Side-chain swaps in a minibinder against a STAS/SEC14 domain-containing protein from Verrucomicrobiota

Target sequence: MPYKTEWRNRGVCWTYTGTVSGEDILKSNLDIYGDERFDDLKYQIVNLLEAEKIEVSERHMQKVAHLDAAAARTNKRVRVAVVAADKDARLLHELYVKHLSDGGWTSKLFDSIESAEAWVK

Starting binder sequence: MKFSIEKLRKAINKFEKNVEAEGLAGVFEEIVEMIEEAIELQKKKKKEGEDDEKVVEEARRRIRRYLKLLEGLAEEFKEELEKKLKK

Backbone model:
Amino acid sequence: MPYKTEWRNRGVCWTYTGTVSGEDILKSNLDIYGDERFDDLKYQIVNLLEAEKIEVSERHMQKVAHLDAAAARTNKRVRVAVVAADKDARLLHELYVKHLSDGGWTSKLFDSIESAEAWVK
Amino acid sequence: MKFSIEKLRKAINKFEKNVEAEGLAGVFEEIVEMIEEAIELQKKKKKEGEDDEKVVEEARRRIRRYLKLLEGLAEEFKEELEKKLKK
């Protein structure tokens, strides 16, 4: 399994490893949207620092953005912290933000887990 | 009037192509798969001897949440269609 899901107090952190696909990102998000703890969730940390390869297209980012917009109708106040140092990850984050609707969620990119955790606090 | 998942899937794909709401049909399919997985997990837990009433209740809660997610996605479709028709 190329990701690990860690639930926290009103937060969730995914750690991706190996080759990360768009289907992996969709599945990891759907896993938590099926969980009742999502209703009170304040943040998501998307940790890509340990990913060896990211095979995600713009179309996959559009799917994730549509999925998140639908989820935002249930919970409008989620901070999405994406943690990555890779230039490809930065581009994917820009595509996600471009397609994210006016759902009220905020997304930011960070170089470290520590800075991401400080922001979602 | 008879509802068909395949007719809905085809209509969503056609709508997506015409209004540039790319990926919406794919998200619908992924959510339906999560519902199917919840049903299969229920069957597996029953075979493993877990309490039938508890297993069914857990599946109902999870499926209800995915149905709500589908409802939200349908609203996204509606809003995109309304934007296109105003042009």

The target site is mostly helical. One stretch, Leu26 to Asp39, includes Leu30, Gly34 and several acidic residues. The other, Arg59 to Thr74, sets the nonpolar Leu67, Ala70 and Ala71 among Arg59, Lys63, His66 and Arg73. The 87-residue binder meets this surface with two helices.

All structures and binding changes here are computed predictions, not experimental observations. Each trial modifies the template, the best design so far. Swapped residues belong to the binder, and the residues they contact belong to the target.

Trial 1. Y66Q and E75D alter helix 2, where Tyr66 lies against the target's Leu30 and Gly34 and hydrogen-bonds to the Leu30 backbone, and Glu75 leans on target Arg73. The predicted effect is strongly negative. No reliable binding pose emerges. Losing the aromatic ring over Leu30 is a plausible cause, though the swaps are not separated.

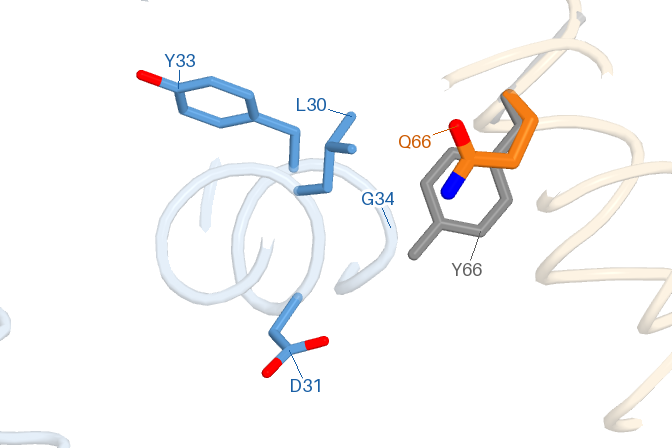
Y66Q near target Leu30 and Gly34, with the old side chain gray, the new one orange and target residues blue, as in all close-ups. The close-ups each come from a single predicted structure, whose polar contacts are dashed; the text goes by what most predictions agree on, which may be fewer bonds.

Trial 2. V27A trims a helix 1 valine touching target Lys63 and Leu67, and E79D shortens a glutamate paired with target Arg73. The variant is superior by the score and becomes the template. Ala27 still touches Leu67, Asp79 keeps the salt bridge, and binder Glu30 gains one with Lys63. The smaller residue at 27 may make room for that pairing.

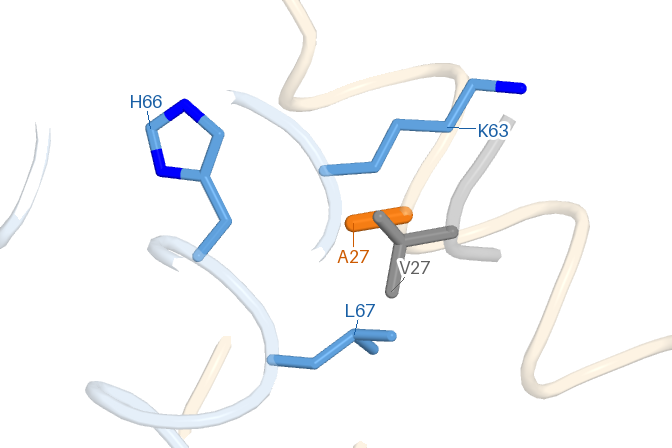
V27A beside target Lys63, His66 and Leu67.

Trial 3. E22K, R65Q and L73Y are combined. Glu22 bonds through its backbone to target His66, and Leu73 rests on His66 and Ala70. Arg65 lies along target residues 34 to 36, hydrogen-bonds to the Tyr33 and Asp35 backbones, and pairs with Asp39. The predicted effect is neutral, and the template stays. Lys22 keeps the backbone bond, while Tyr73 only grazes Ala70. Gln65 hydrogen-bonds to Asp39, and binder Lys68 forms a salt bridge there, perhaps compensating for the arginine.

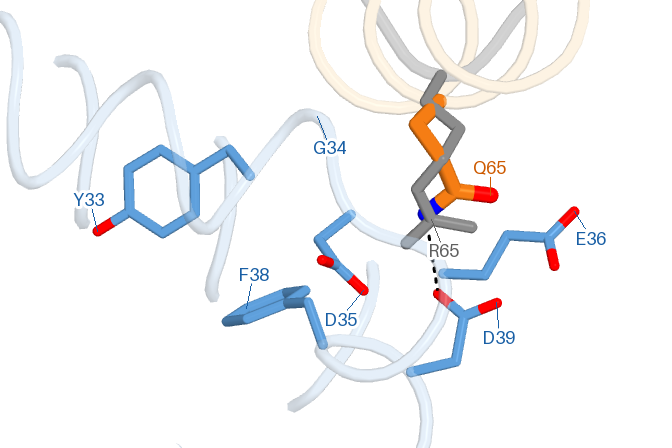
R65Q beside target Tyr33 to Glu36 and Asp39.

Trial 4. L24S, A27E and L69S replace nonpolar residues: Leu24 meets target His66, Ala27 meets Leu67, and Leu69 nestles among Tyr33, Ala70 and Ala71. Together they are expected to hurt severely. The model cannot place the binder with confidence, probably because polar groups are poor substitutes in the hydrophobic center of the interface.

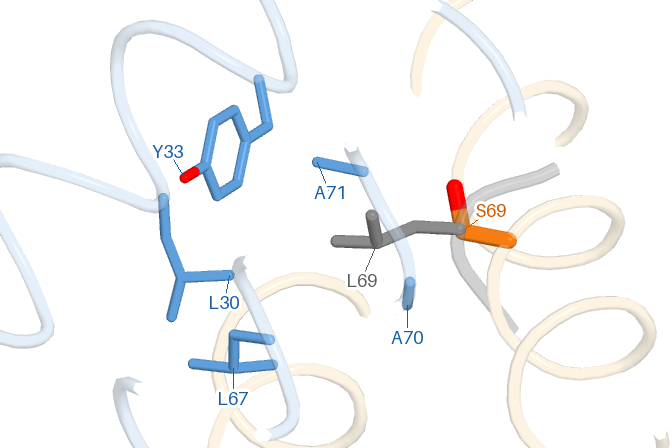
L69S, with the variant laid onto the template's pose, near target Tyr33, Leu67, Ala70 and Ala71.

Trial 5. L24M and L73I change the leucines on target His66, and D79N removes a charge paired with target Arg73. The score is essentially level, so none is kept. Met24 and Ile73 preserve the packing, while Asn79 has no lasting contact. That salt bridge appears dispensable here, although new hydrogen bonds from binder Glu20 to target His66 and His99 could mask its loss.

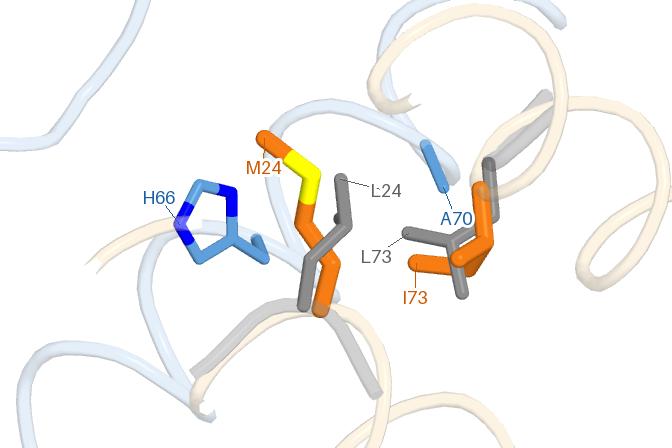
L73I and L24M near target His66 and Ala70.

Trial 6. E22L, L69Y and E75Y put bulky residues where Glu22 meets target His66, Leu69 meets Tyr33, Ala70 and Ala71, and Glu75 meets Arg73. This variant is far inferior by the score. Its pose is too uncertain to interpret. Tyrosine may be too large for the space Leu69 fills, but the other swaps could contribute.

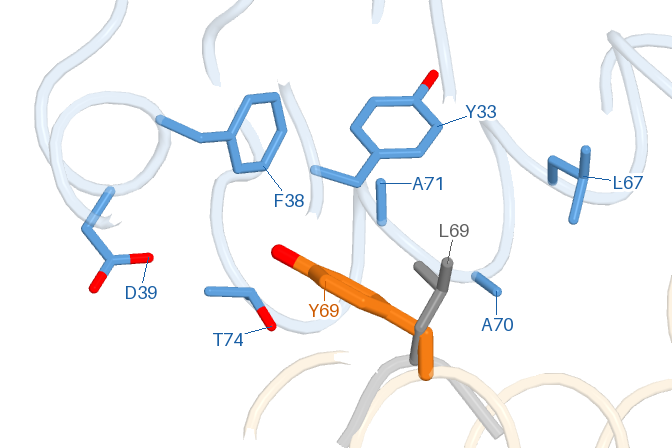
L69Y near target Tyr33, Leu67, Ala70 and Ala71.

Trial 7. M34D, R65L and G72N affect Met34, which lies on target Lys27 and Leu30; Arg65, with its bonds around target Asp39; and Gly72, whose backbone bonds to target Arg73. The predicted effect is sharply negative. Asp34 touches only Leu30, and Asn72 adds hydrogen bonds to the Ala70 backbone and Thr74. Leu65 keeps the packing but makes no polar bonds, a likely liability against an acidic patch.

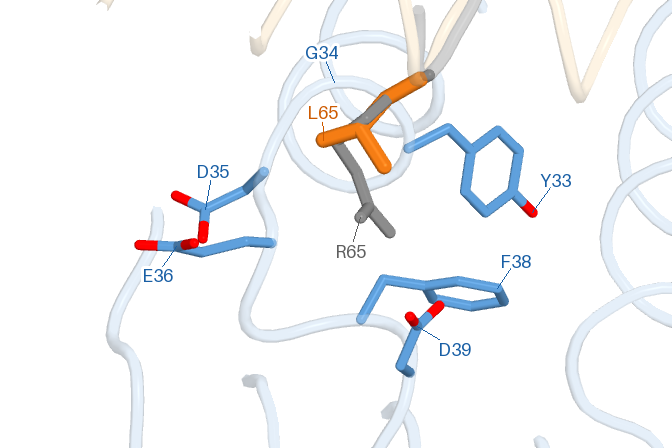
R65L beside target Gly34, Asp35, Glu36 and Asp39.

Trial 8. L24I changes the leucine on target His66, and R65D reverses the charge facing target Asp39. The pair is expected to hurt. Ile24 holds its contact, but Asp65 merely brushes Tyr33 and Gly34, and binder Tyr66 loses its hydrogen bond to Leu30. A short carboxylate is probably repelled by the target's Asp35, Glu36 and Asp39.

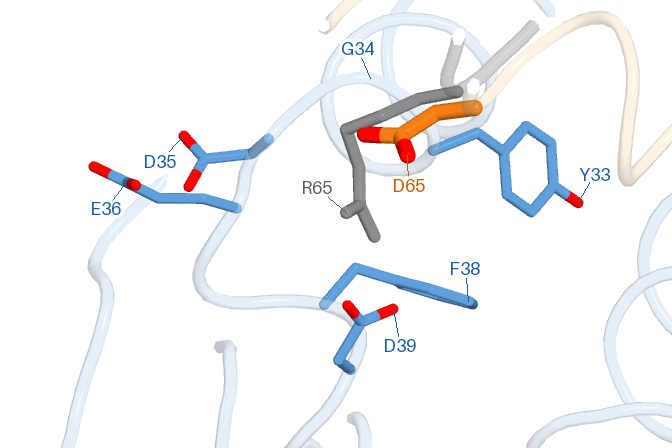
R65D near target Tyr33, Gly34 and Asp39.

Trial 9. L41E and E80L change residues without stable target contacts, and G72N adds a side chain where only the backbone bonds to target Arg73. The predicted effect is positive, and all three enter the template. Asn72 packs against Ala70 and Arg73 and hydrogen-bonds to the Ala70 backbone and Thr74, while binder Glu76 gains a salt bridge with Arg73. Glu41 and Leu80 make no stable contact, so the asparagine's amide is the likeliest, though unproven, source of the gain.

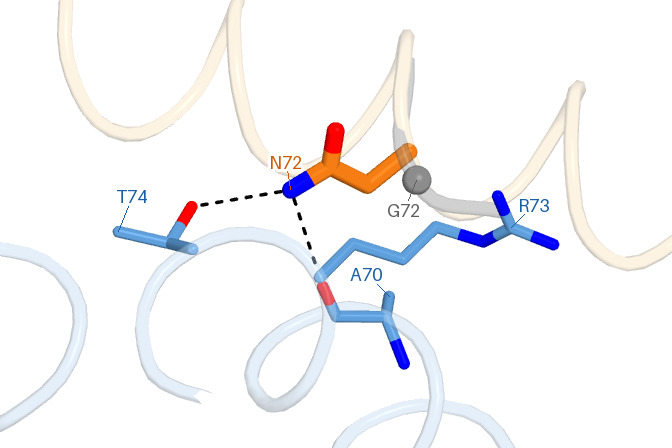
G72N beside target Ala70, Arg73 and Thr74.

Trial 10. R62S and R65N remove two arginines, Arg62 now only skimming target Gly34 and Arg65 reaching across to Asp39. The result is inferior by the score. Ser62 remains marginal, and Asn65 contacts only Gly34. Asparagine seems too short to span the patch that arginine and glutamine both cover.

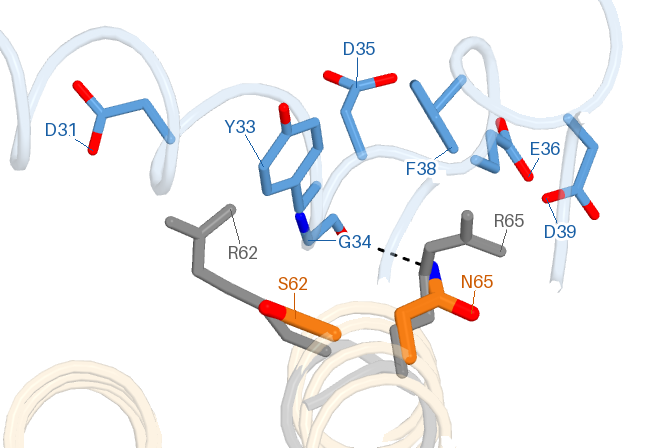
R65N and R62S near target Asp31, Gly34 and Asp39.

Trial 11. I31L moves a branch point in the residue resting on target Leu67, and V55I enlarges one with no regular target contact. The predicted effect is negative. Leu31 sits only loosely against Leu30 and Leu67, and binder Met34 loses Lys27. Isoleucine's shape may fit better, although an effect of Ile55 within the binder cannot be excluded.

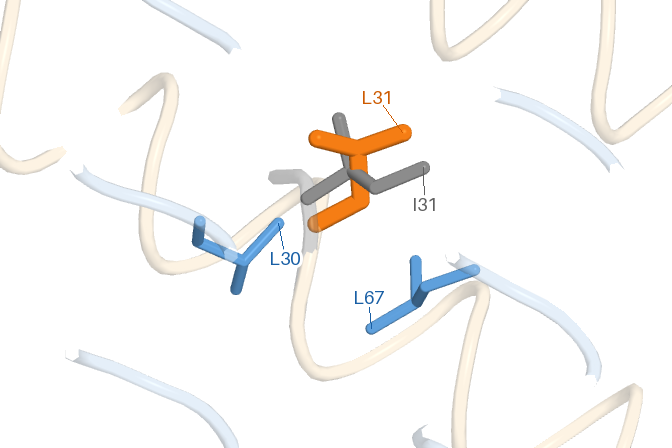
I31L near target Leu30 and Leu67.

Trial 12. E16P, G23N and I31L all fall in helix 1. Glu16 lightly touches target Arg59, Gly23 lies loosely by Arg59, Gln62, Lys63 and His66, and Ile31 rests on Leu67. The set is expected to hurt greatly. Asn23 hydrogen-bonds to Gln62, but Pro16 makes no contact and Leu31 again packs weakly. Proline may also distort the helix.

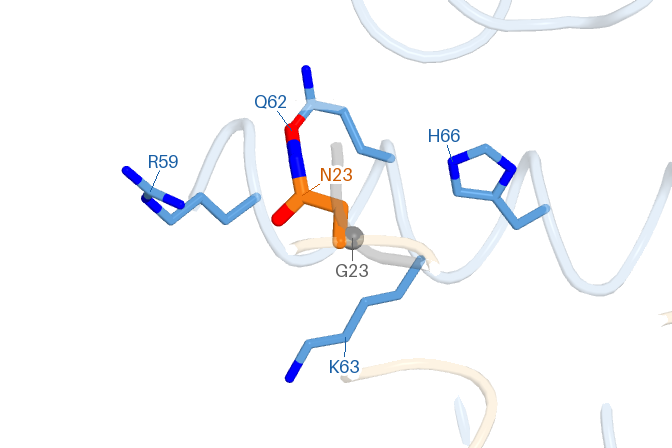
G23N near target Arg59, Gln62, Lys63 and His66.

Trial 13. G23N and I31L, at the positions facing target Gln62 and Leu67, are now joined by I35T, where Ile35 has no persistent target contact. By the score, the variant is much inferior. Asn23 bonds to Gln62 and Leu31 does pack on Leu67, so the contacts leave the large drop unexplained. I31L is common to this trial and the previous two, but is never tested alone.

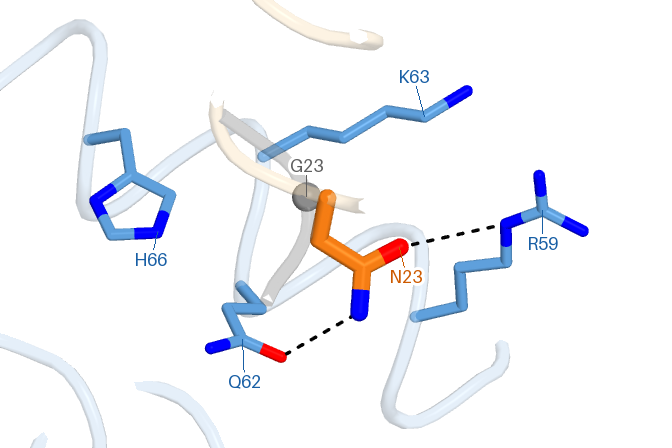
G23N beside target Arg59 and Gln62, with Lys63 and His66 also drawn.

Trial 14. G23N, M34D and L81V change the glycine near target Arg59 and Gln62, the methionine on target Lys27 and Leu30, and a leucine with no steady contact. The combination is expected to help and becomes the template. The binder shifts: Asn23 hydrogen-bonds to Gln62 and makes a backbone bond with Arg59, Asp34 pairs with Lys63, and binder Glu30 pairs with Arg59. Binder Phe28 reaches His66, and Ala27 moves from Leu67 to Gln62. Helix 1 seems to match the target's basic residues better. G23N and M34D both appeared in poorer variants, so their value probably depends on context.

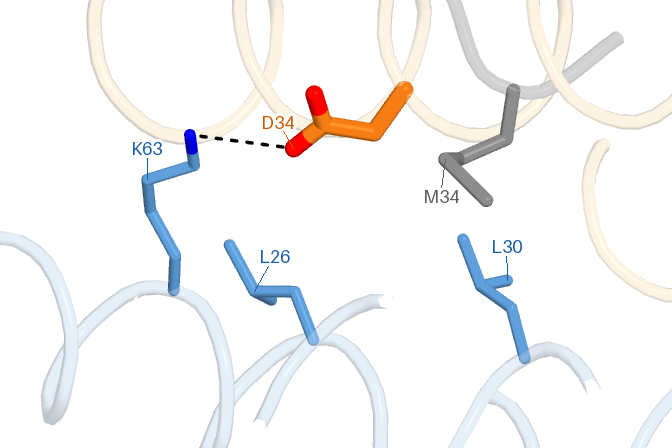
M34D, with the old binder laid onto the new pose, near target Leu26, Leu30 and Lys63.

Trial 15. A27D, F28R and D34I replace the residues touching target Gln62, His66 and Lys63, respectively. Their predicted effect is negative. Asp27 gains a salt bridge with Arg59, but Arg28 finds no partner, Ile34 trades the Lys63 bridge for contact with Leu30, and binder Asn23 loses its hydrogen bonds. The new charge pair apparently cannot offset these losses.

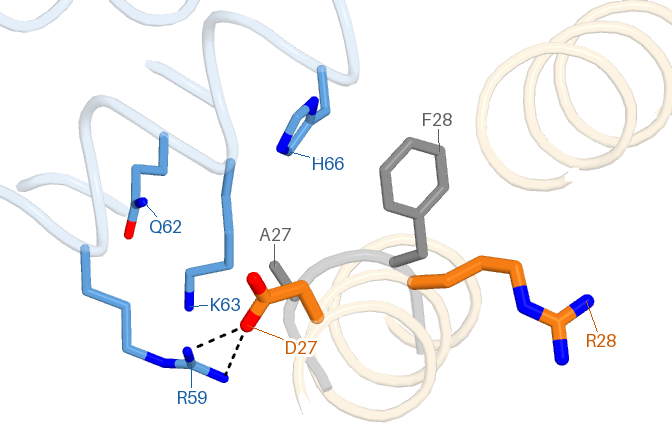
A27D and F28R near target Arg59, Gln62, Lys63 and His66.

Trial 16. F3Y, K44Q and E71D alter a loop residue and one in each helix, none in sustained contact with the target. They are expected to make little difference and are not retained. The replacements also stay clear of the target, which probably explains the tolerance.

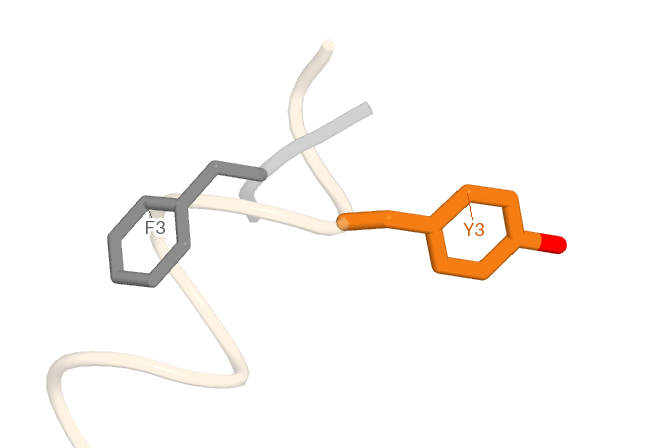
F3Y, with no target residue close enough to draw.

Trial 17. E41A, E75S and E76P remove three glutamates. Glu41 now pairs with target Lys27, Glu75 leans on Arg73, and Glu76 touches Ala69, pairs with Arg73 and hydrogen-bonds to Ser101. The predicted effect is heavily negative. Both salt bridges vanish, as does the one from binder Asp79 to Arg73. Stripping acidic partners from that arginine, and placing proline in helix 2, are both likely costs.

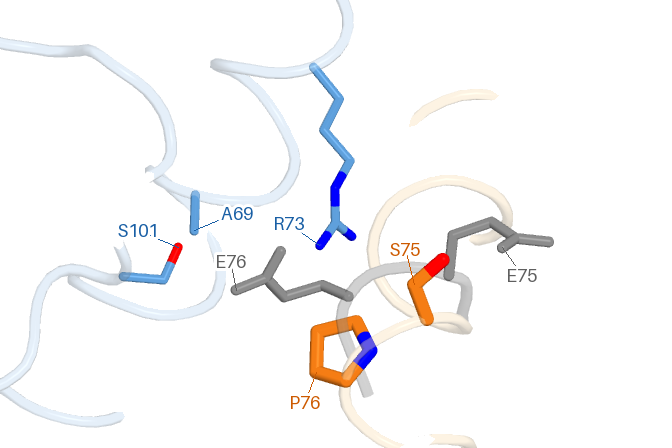
E76P and E75S near target Ala69, Arg73 and Ser101.

Trial 18. A27L enlarges the alanine on target Gln62, and E76D shortens the glutamate linking target Ala69, Arg73 and Ser101. The pair is expected to hurt substantially. The pose shifts, with Leu27 against Lys63, His66 and Leu67; binder Phe28 leaves His66, and binder Glu30 loses Arg59 and approaches the like charge of target Glu23. Asp76 keeps Arg73 but not Ser101. Leucine's bulk may push helix 1 out of its favored position.

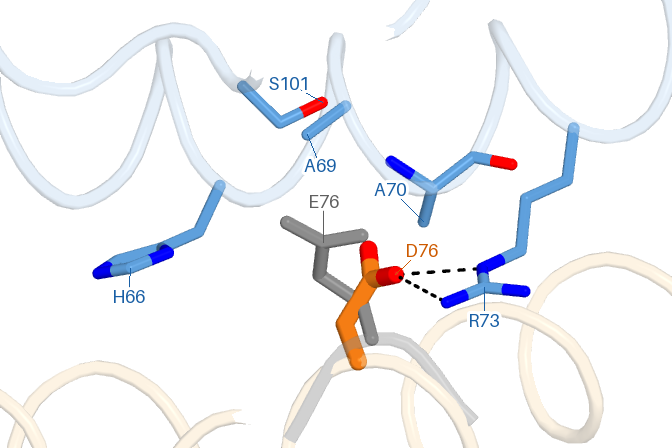
E76D near target Ala69, Ala70, Arg73 and Ser101.

Trial 19. R9G, F15N and K46I change helix 1 residues with no consistent target contact. The predicted effect is negligible, and the template stands. The new residues do not engage the target either, though this says little about their effect on folding stability.

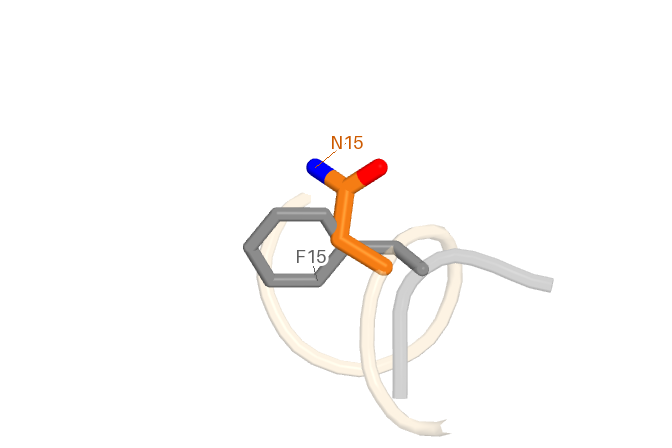
F15N, with no target residue near enough to be shown.

The best design is the template from trial 14, predicted to be far superior to the start and to have a confidently modelled interface. It carries G23N, V27A, M34D, L41E, G72N, E79D, E80L and L81V.

Final binder sequence: MKFSIEKLRKAINKFEKNVEAENLAGAFEEIVEDIEEAIEEQKKKKKEGEDDEKVVEEARRRIRRYLKLLENLAEEFKDLVEKKLKK

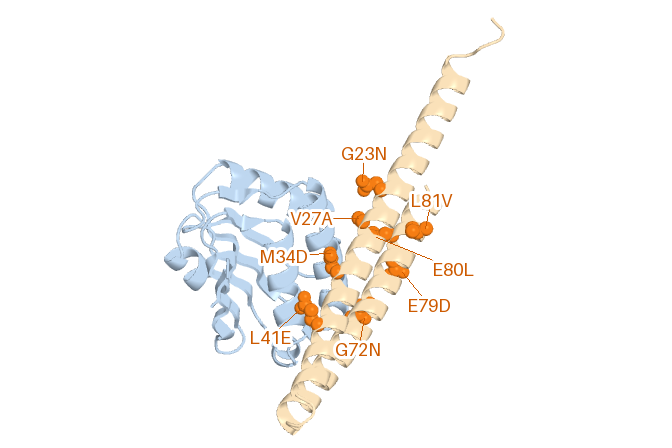
The final complex, with the target pale blue, the binder pale orange and side chains that differ from the start as orange spheres.

The predictions favor a closely fitted nonpolar center, although every swap was tested in combination and individual roles are inferred. Binder Tyr66 covers target Leu30 and Gly34, Leu69 fills the space among Tyr33, Leu67, Ala70 and Ala71, and Ile31 rests on Leu67. Binder Leu24 and Phe28 pack against target His66, and position 27 does best with a small alanine.

Around that center, the predictions favor complementary polar groups. Binder position 65 wants a long hydrogen-bond donor, arginine or possibly glutamine, for the target's Tyr33 to Asp39 stretch. Binder Glu30 and Asp34 suit target Arg59 and Lys63, Glu41 suits Lys27, and Glu76 suits Arg73, with the charge at 79 seemingly less important. Asparagines at binder positions 23 and 72 supply hydrogen bonds to target Gln62 and Thr74.

The predictions argue against bulky or acidic residues at binder position 27, leucine at 31, short or nonpolar residues at 65, glutamine at 66, serine or tyrosine at 69, and proline within the helices.